# Editing an antibody Fv against the chaperone-modulator protein CbpM

The target is the chaperone-modulator protein CbpM from Pseudomonadota: MIVLDEEEITLADLTRTCRVRTEWVMELVDEGVIEPRSHAGPQWRFSATSIVRIQKAQRLQSDLGVNVPGIALALQLLDRIDNLESRLRAASVRPELHDHDDD

The starting Fv, with its heavy chain (HC) and light chain (LC) each numbered sequentially: VH: EVQLQQSGAELVKPGASVKLSCTASGFTSTIDFIHWVKQRPEQGLEWIGRILPNAGLTKYDPKFQGKATITADTSSNAAYLQLSSLTSEDTAVYFCARYEGNSAYWGQGTLVTVSS VL: DIVLTQSPASLAVSLGQRATISCRASESLYDSGYNYVHWYQQKPGQPPKLLIYRTSNLQSGIPTRFSGSGSRTDFTLTINPVEADDVATYYCQQSYNELYAFGGGTKLEIK

Computed backbone of the complex, before any changes:
Amino acid sequence: MIVLDEEEITLADLTRTCRVRTEWVMELVDEGVIEPRSHAGPQWRFSATSIVRIQKAQRLQSDLGVNVPGIALALQLLDRIDNLESRLRAASVRPELHDHDDD
Amino acid sequence: EVQLQQSGAELVKPGASVKLSCTASGFTSTIDFIHWVKQRPEQGLEWIGRILPNAGLTKYDPKFQGKATITADTSSNAAYLQLSSLTSEDTAVYFCARYEGNSAYWGQGTLVTVSS
Amino acid sequence: DIVLTQSPASLAVSLGQRATISCRASESLYDSGYNYVHWYQQKPGQPPKLLIYRTSNLQSGIPTRFSGSGSRTDFTLTINPVEADDVATYYCQQSYNELYAFGGGTKLEIK
């Protein structure tokens, strides 16, 4: 049996697992926080990694009281911070100084 | 080492139940579906179902609903397959499998023999 | 439920020749640019081994004489040239829905 990095769950299973309302998940979709897979079937399907994204969204809502547009902005900013920190760690490992010695 | 270790062979009587285990080690992904697959002697592979251990989320092939129950214990990194009301049709090797990225990892299989 | 029908059930091929194994799905397995069919090899007493994922992608460490093709409902595993080590049973599997059904298998033997 193969588990691709794209294992999927249905909207119903996502809402049950995360203990969230369908309407709230749909708001997250509308704001681009999570994206459904294109599919011809009767239910929307999501990457199983959407569970992690929804858990982050829930934490932001409970901790900060922000609405869904605010959650979307916060997650975009956190993603950017993670990206910049990753780039910074990579730069500190490599000698990428502009003044490389041309010996 | 990425590894799935399954429990040992079982010899059971018709009508009984059996519970098989599958323990994962060495995996790095936080999303870790465990699948169960049946193979009767000299027969093909049959997918039984899967579980997402941290959520307890299960899905079964309709042929195994009522026969198979999949559970998990995240504290021991183990998944379990319980088979009920055993008959000779349940005599098979049972595999667990997990995938990480595009790689597939299989346990060694557990033989269950239902003796009439 | 999605049913995968493999043909032939068994196949005998001379060393160095081409083996062709068919897998037909009861409904389309295509979504968003991909067909969700995978191919496994199983030798007696061993668990299955992934050969090809998503129709045509060769798994790392699998010889290039294995290839896959097809679309929507009709899929093919090709072994060319067949070698002695290829004696095994081959299975297609779908991951299009959450039910992950296998085909019935094709046993490959050397003539």

Nothing here has been measured; every structure and every outcome is a computed prediction.

## HC N102F and LC E98Q

I'd call HC N102F with LC E98Q a predicted loser for binding the target, compared with the starting design, which serves as the reference. HC N102, in CDR-H3, only grazes target L4 and D5, while LC E98, in CDR-L3, lies near the like charge of target D13. Glutamine would remove that repulsion, but the mutant cannot be placed reliably on the target. Either edit could be responsible, and neither is kept.

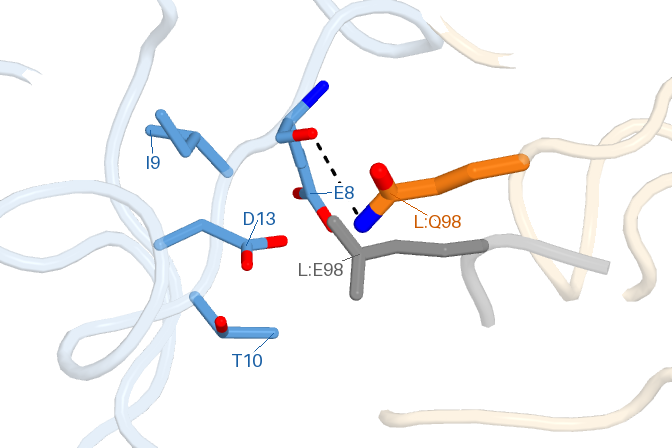
LC E98Q beside target E8, I9, T10 and D13, with the old side chain gray, the new one orange and target residues blue. These views use one predicted model apiece and draw its polar contacts as dashes; only those that persist from model to model count as bonds in the text.

## HC R50H and LC Q93L

With HC R50H and LC Q93L, interaction with the target is predicted to be disfavoured. HC R50, in CDR-H2, forms a salt bridge with target E7 and hydrogen-bonds to the backbone of E8. LC Q93, in CDR-L3, rests against target M1. Histidine is shorter than arginine and mostly uncharged, so it may fail to replace those bonds. However, the mutant has no dependable pose, and the effect of the leucine cannot be separated out.

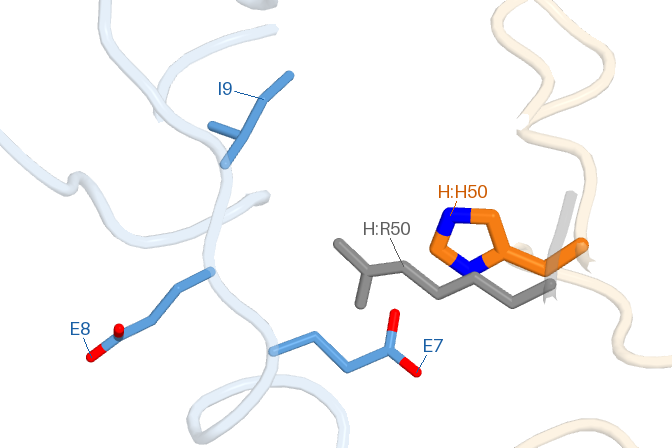
HC R50H with target E7, E8 and I9.

## HC E100R

Seemingly, the predicted affinity of HC E100R is about the same as that of the reference. Neither glutamate nor arginine makes a lasting target contact from this CDR-H3 position. The pose does shift: HC I31 meets target T49 and LC Y36 meets target R37, while some packing on target M1 and V3 disappears. These changes may offset one another, and the reference stays as it is.

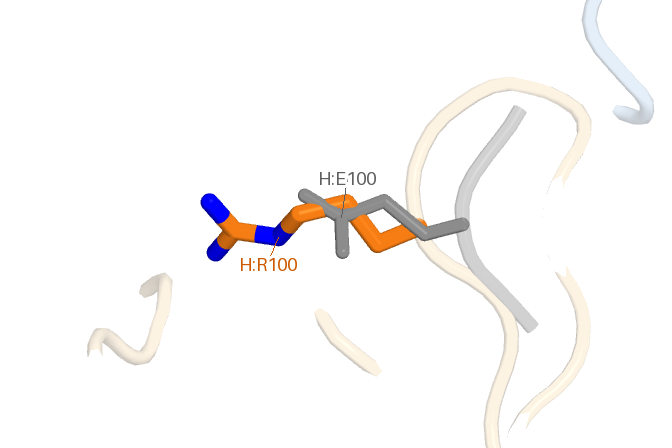
HC E100R, with no target residue near enough to be drawn.

## HC L57A

What HC L57A produces is weaker predicted binding. The leucine, in CDR-H2, packs against D13 in a target helix. No trustworthy pose emerges for the mutant, but a reasonable inference is that alanine's methyl group is too small to cover this surface.

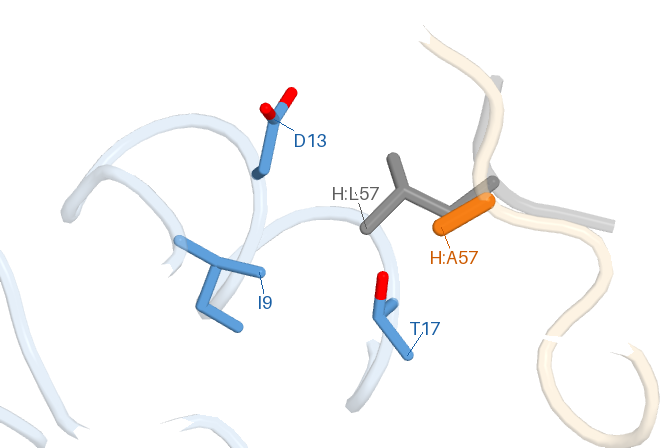
HC L57A laid onto the reference pose, with target I9, D13 and T17.

## HC H35N and HC Y99F

I'd call HC H35N with HC Y99F a loser for binding in the model. HC H35, in CDR-H1, packs on target M1 and V3 and hydrogen-bonds to E7. HC Y99, in CDR-H3, lies against target M1, I2 and V3 and hydrogen-bonds to the backbone of M1 and I2. Asparagine gives up the histidine ring, and phenylalanine lacks the tyrosine hydroxyl. Either loss could loosen the hold on the target's N-terminus, but the mutant's placement is too uncertain to tell.

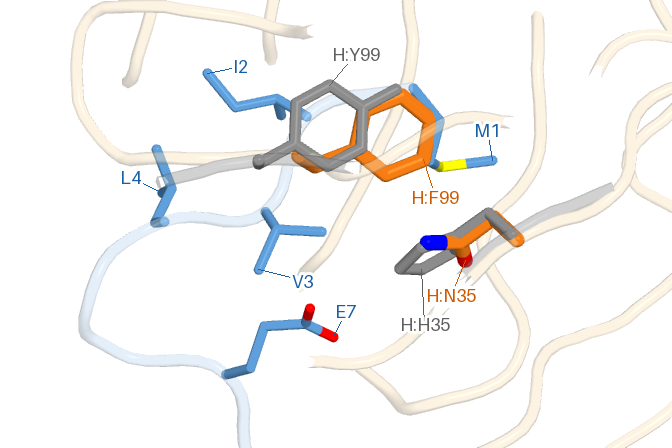
HC H35N and HC Y99F laid onto the reference pose, with target M1, I2, V3, L4 and E7.

## LC E98T

Under LC E98T, interaction with the target is expected to be disfavoured. Threonine removes the negative charge near target D13, yet the mutant settles into no convincing pose. The reference's contacts do not explain this result. Both mutants that neutralize LC E98 have fared worse, so a nearby like charge is not sufficient reason to replace a residue.

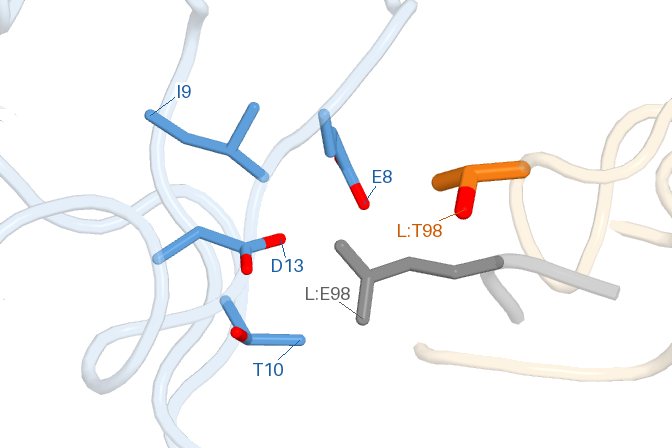
LC E98T with target E8, I9, T10 and D13.

## HC L57I and LC Y96F

With HC L57I and LC Y96F, computed affinity seems about the same as in the reference. HC I57 keeps the packing on target D13 and also reaches I9, consistent with a need for aliphatic bulk here. In CDR-L3, the backbone of LC Y96 hydrogen-bonds to target R45, whereas the phenylalanine mutant merely brushes that residue. The pose moves, and some packing on target M1 and V3 is lost. The pair is tolerated but is not carried forward.

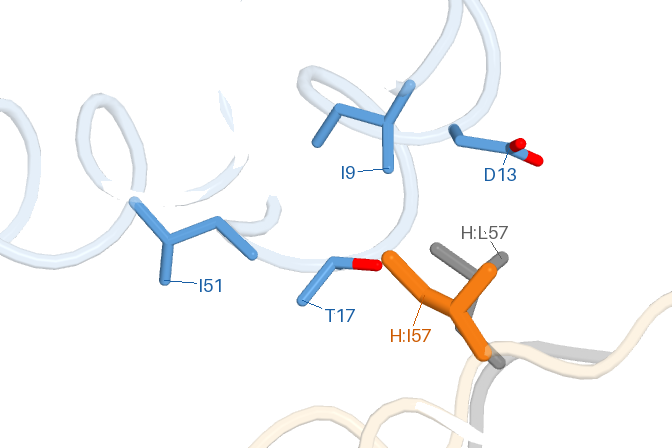
HC L57I with target I9, D13, T17 and I51.

## LC Y96K

LC Y96K produces weaker binding in the prediction. The tyrosine's hydrogen bond to target R45 uses the binder's backbone, which lysine could also supply, yet the mutant's position on the target is unresolved. Since phenylalanine is tolerated in the preceding pair, the ring may help support the loop. A positive charge near target R45 may also be unwelcome.

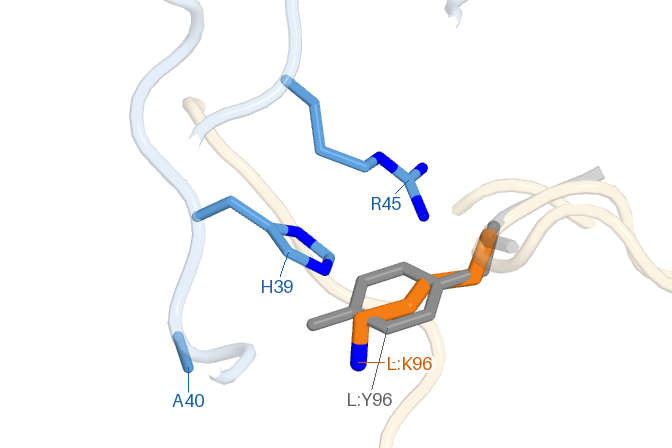
LC Y96K laid onto the reference pose, with target H39, A40 and R45.

## HC E100R and LC Y36K

I'd call HC E100R with LC Y36K a predicted winner for binding the target. LC Y36, in CDR-L1, has no persistent target contact, whereas the lysine forms a salt bridge with target E8, despite lying near the like charge of R37. HC R100 just skims target D5. Elsewhere, HC I31 gains packing on target T49, and target M1 exchanges HC H35, W47 and W106 for HC N102 and LC Y53.

Because HC E100R alone changes little, the lysine is the likelier source of the gain, although the two may cooperate. Both edits enter the new reference.

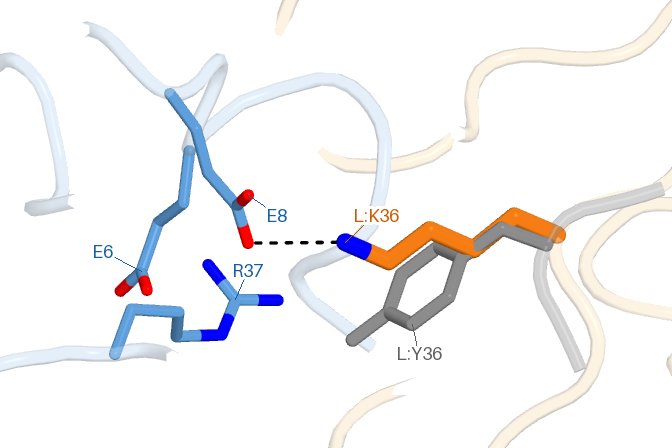
LC Y36K with target E6, E8 and R37.

## HC G101L

Under HC G101L, interaction with the target is predicted to be largely unaffected. The glycine, in CDR-H3, hydrogen-bonds to target D5 through its backbone, and the leucine packs against D5 instead. HC I31 picks up target A48, while HC N102 and LC Y53 let go of target M1. The exchange appears roughly even, and glycine stays.

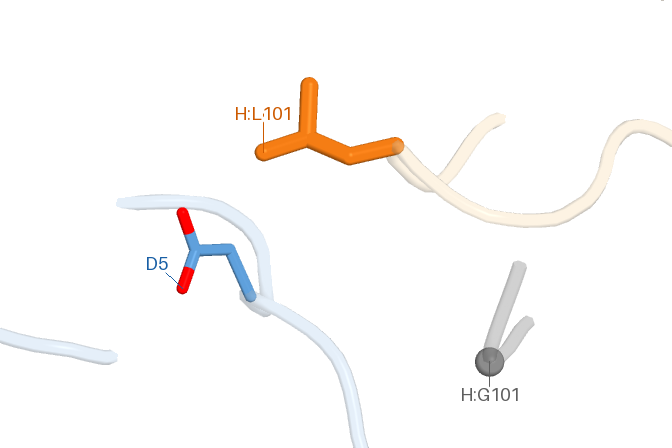
HC G101L near target D5, with the old binder laid onto the new pose.

## HC R50Q

Seemingly, the modelled affinity of HC R50Q is far lower than that of the reference. Glutamine can donate hydrogen bonds, but it lacks the charge for a salt bridge with target E7 and has less reach toward the backbone of E8. The mutant yields no credible pose. This single edit agrees with the earlier histidine-containing pair in suggesting that the site needs arginine's length and positive charge.

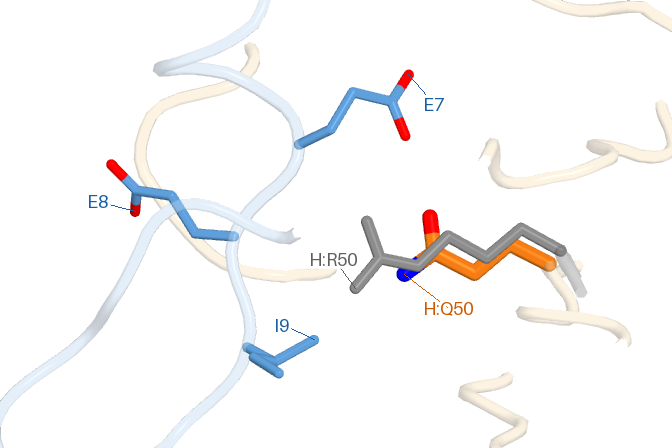
HC R50Q with target E7, E8 and I9.

## LC R54F

What LC R54F produces is much tighter predicted binding. In the starting design, this CDR-L2 arginine packs on target L4 and pairs with E6, but in the current reference it makes only glancing contact with target I2. Phenylalanine lies against I2, V3 and L4, a hydrophobic stretch well suited to a broad nonpolar ring.

The change extends to the heavy chain: HC H35 now packs on target E7, HC Y99 on D5 and HC N102 on V3, while HC N102 and LC Y53 release target M1. The ring appears to seat the target's N-terminal segment differently. This mutant becomes the reference.

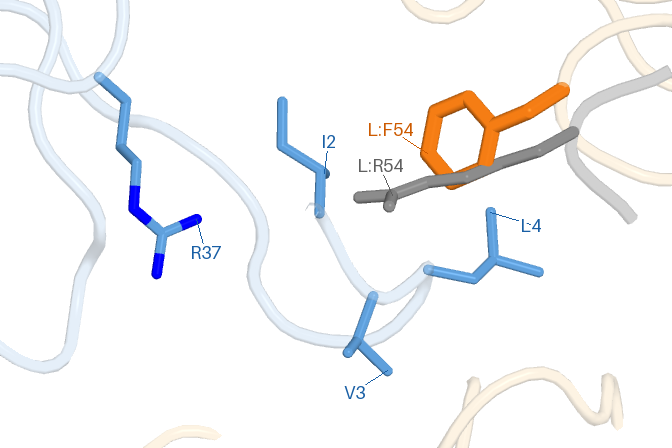
LC R54F with target I2, V3, L4 and R37.

## HC G101L in the LC F54 background

I'd call HC G101L a heavy loser for predicted binding in this background. The glycine's backbone now hydrogen-bonds to target D5 both backbone to backbone and through the aspartate side chain. Leucine loses this bonding and only grazes target V3. HC H35 also loses its packing on target E7, as does HC Y99 on D5 and E7.

The main chains presumably now approach too closely to leave room for a large side chain. An edit that is neutral in one background can thus be costly in another.

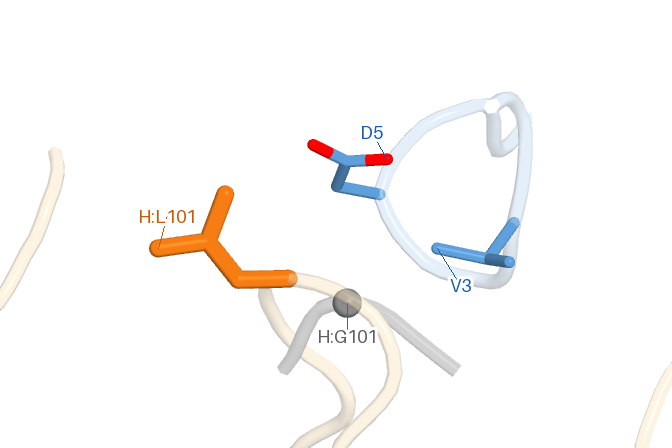
HC G101L with target V3 and D5.

## HC A55V

Under HC A55V, interaction with the target is predicted to be favoured. The alanine, in CDR-H2, scarcely reaches T17 and I51 on the target's helices, whereas valine packs against both. Its extra methyl groups probably fill a small gap beside the threonine's methyl and the isoleucine's hydrocarbon chain. The edit joins the reference.

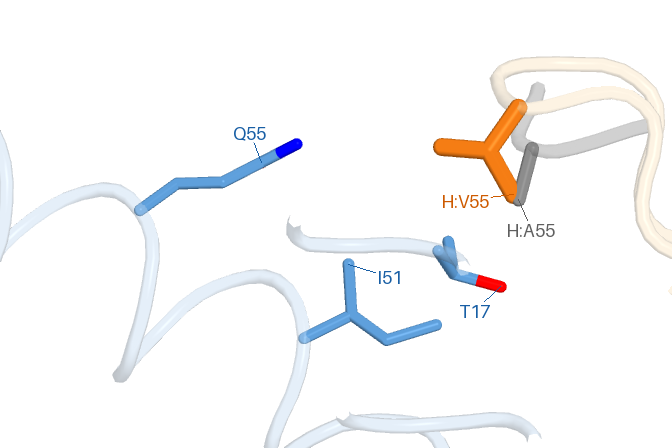
HC A55V with target T17, I51 and Q55.

## HC Y99S

The computed affinity of HC Y99S appears far lower than that of the reference. The tyrosine now lies across target L4, D5 and E7. Serine offers a hydrogen bond to E7 but cannot cover the same surface. The pose shifts, HC G101 loses a backbone hydrogen bond to target D5, and HC N102 loses its hold on target V3 and the backbone of L4. The ring seems to brace the neighbouring CDR-H3 contacts as well as making its own.

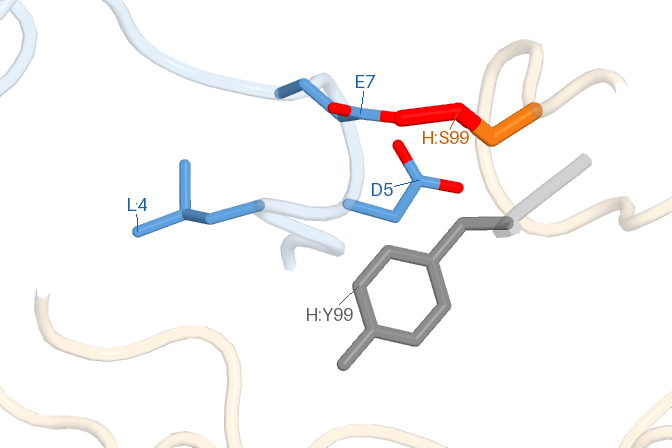
HC Y99S with target L4, D5 and E7.

## LC F54R

What the reversion LC F54R produces is much weaker predicted binding. Packing across target I2, V3 and L4 gives way to faint contact with I2 and D5. HC Y99 also loses its packing on target D5 and E7, and HC I31 on target A48. The reversal supports the inference that a flexible, charged side chain suits this hydrophobic stretch poorly.

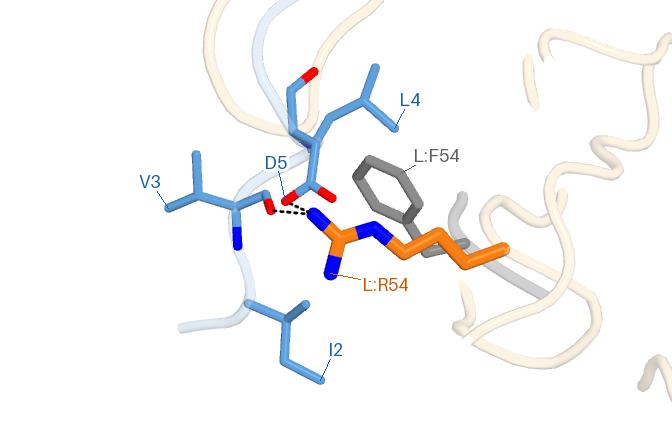
LC F54R with target I2, V3, L4 and D5.

## LC F54I

I'd call LC F54I a loser for predicted binding by a wide margin. Where phenylalanine spans target I2 to L4, isoleucine holds no stable contact. HC Y99 again loses its packing on target D5 and E7, and LC Y34 loses its hydrogen bond to the backbone of target I2. Hydrophobicity alone appears insufficient; the reach and flat face of the ring probably matter too.

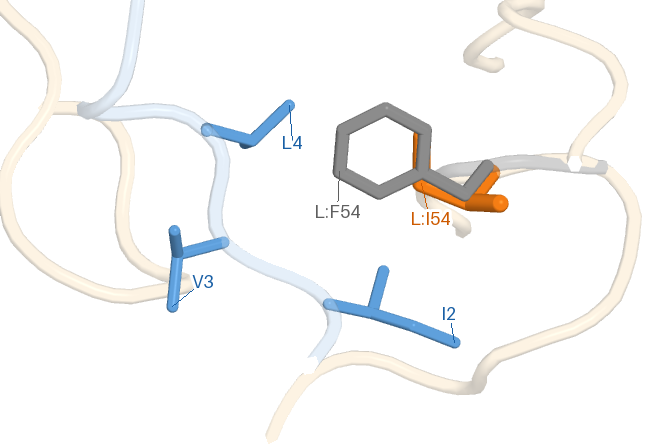
LC F54I with target I2, V3 and L4.

## HC F33W and LC E98F

With HC F33W and LC E98F, interaction with the target is expected to be strongly disfavoured. HC F33, in CDR-H1, packs against target E7 and A48, and LC E98 now hydrogen-bonds to the backbone of target T10. Tryptophan may crowd the first site, and a phenylalanine side chain cannot make that hydrogen bond at the second. The mutant has no reliable pose, and neither edit can be singled out.

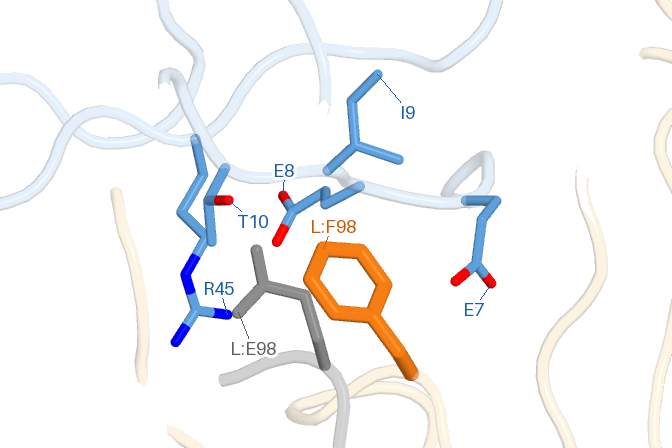
LC E98F with target E7, E8, I9, T10 and R45.

## The resulting design

The best design overall carries HC A55V, HC E100R, LC Y36K and LC R54F: VH: EVQLQQSGAELVKPGASVKLSCTASGFTSTIDFIHWVKQRPEQGLEWIGRILPNVGLTKYDPKFQGKATITADTSSNAAYLQLSSLTSEDTAVYFCARYRGNSAYWGQGTLVTVSS VL: DIVLTQSPASLAVSLGQRATISCRASESLYDSGYNKVHWYQQKPGQPPKLLIYFTSNLQSGIPTRFSGSGSRTDFTLTINPVEADDVATYYCQQSYNELYAFGGGTKLEIK

It is predicted to bind far better than the starting design, although confidence in the modelled interface is only moderate.

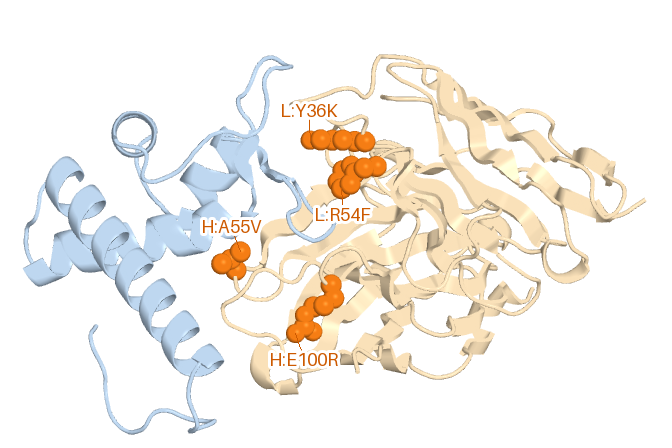
The whole final complex, with the target pale blue, the binder pale orange and side chains that differ from the start as orange spheres.

## What the predictions favor against CbpM

The predictions favor a binder that holds the target's N-terminal segment with aromatic rings and backbone hydrogen bonds. Phenylalanine at LC 54 covers target I2, V3 and L4, and tyrosine at HC 99 covers L4, D5 and E7. Glycine at HC 101 lets the main chain approach target D5, with HC N102 bonding to the backbone of target L4 alongside.

The acidic residues that follow favor positive partners: arginine at HC 50 for target E7 and, on less direct evidence, lysine at LC 36 for target E8. HC F33, HC H35 and LC Y100 also surround target E7. Toward the helices, medium-sized aliphatic side chains fit, with valine at HC 55 against target T17 and I51, and leucine or perhaps isoleucine at HC 57 against target I9 and D13.

The predictions disfavor losing the charge at HC 50, trimming HC 57 to alanine or HC 99 to serine, and placing lysine at LC 96 beside target R45. They also disfavor arginine or isoleucine at LC 54, and leucine at HC 101 once LC F54 is present. LC E98 appears worth keeping for its bond to the backbone of target T10, since every mutant that replaces it is predicted to bind more weakly.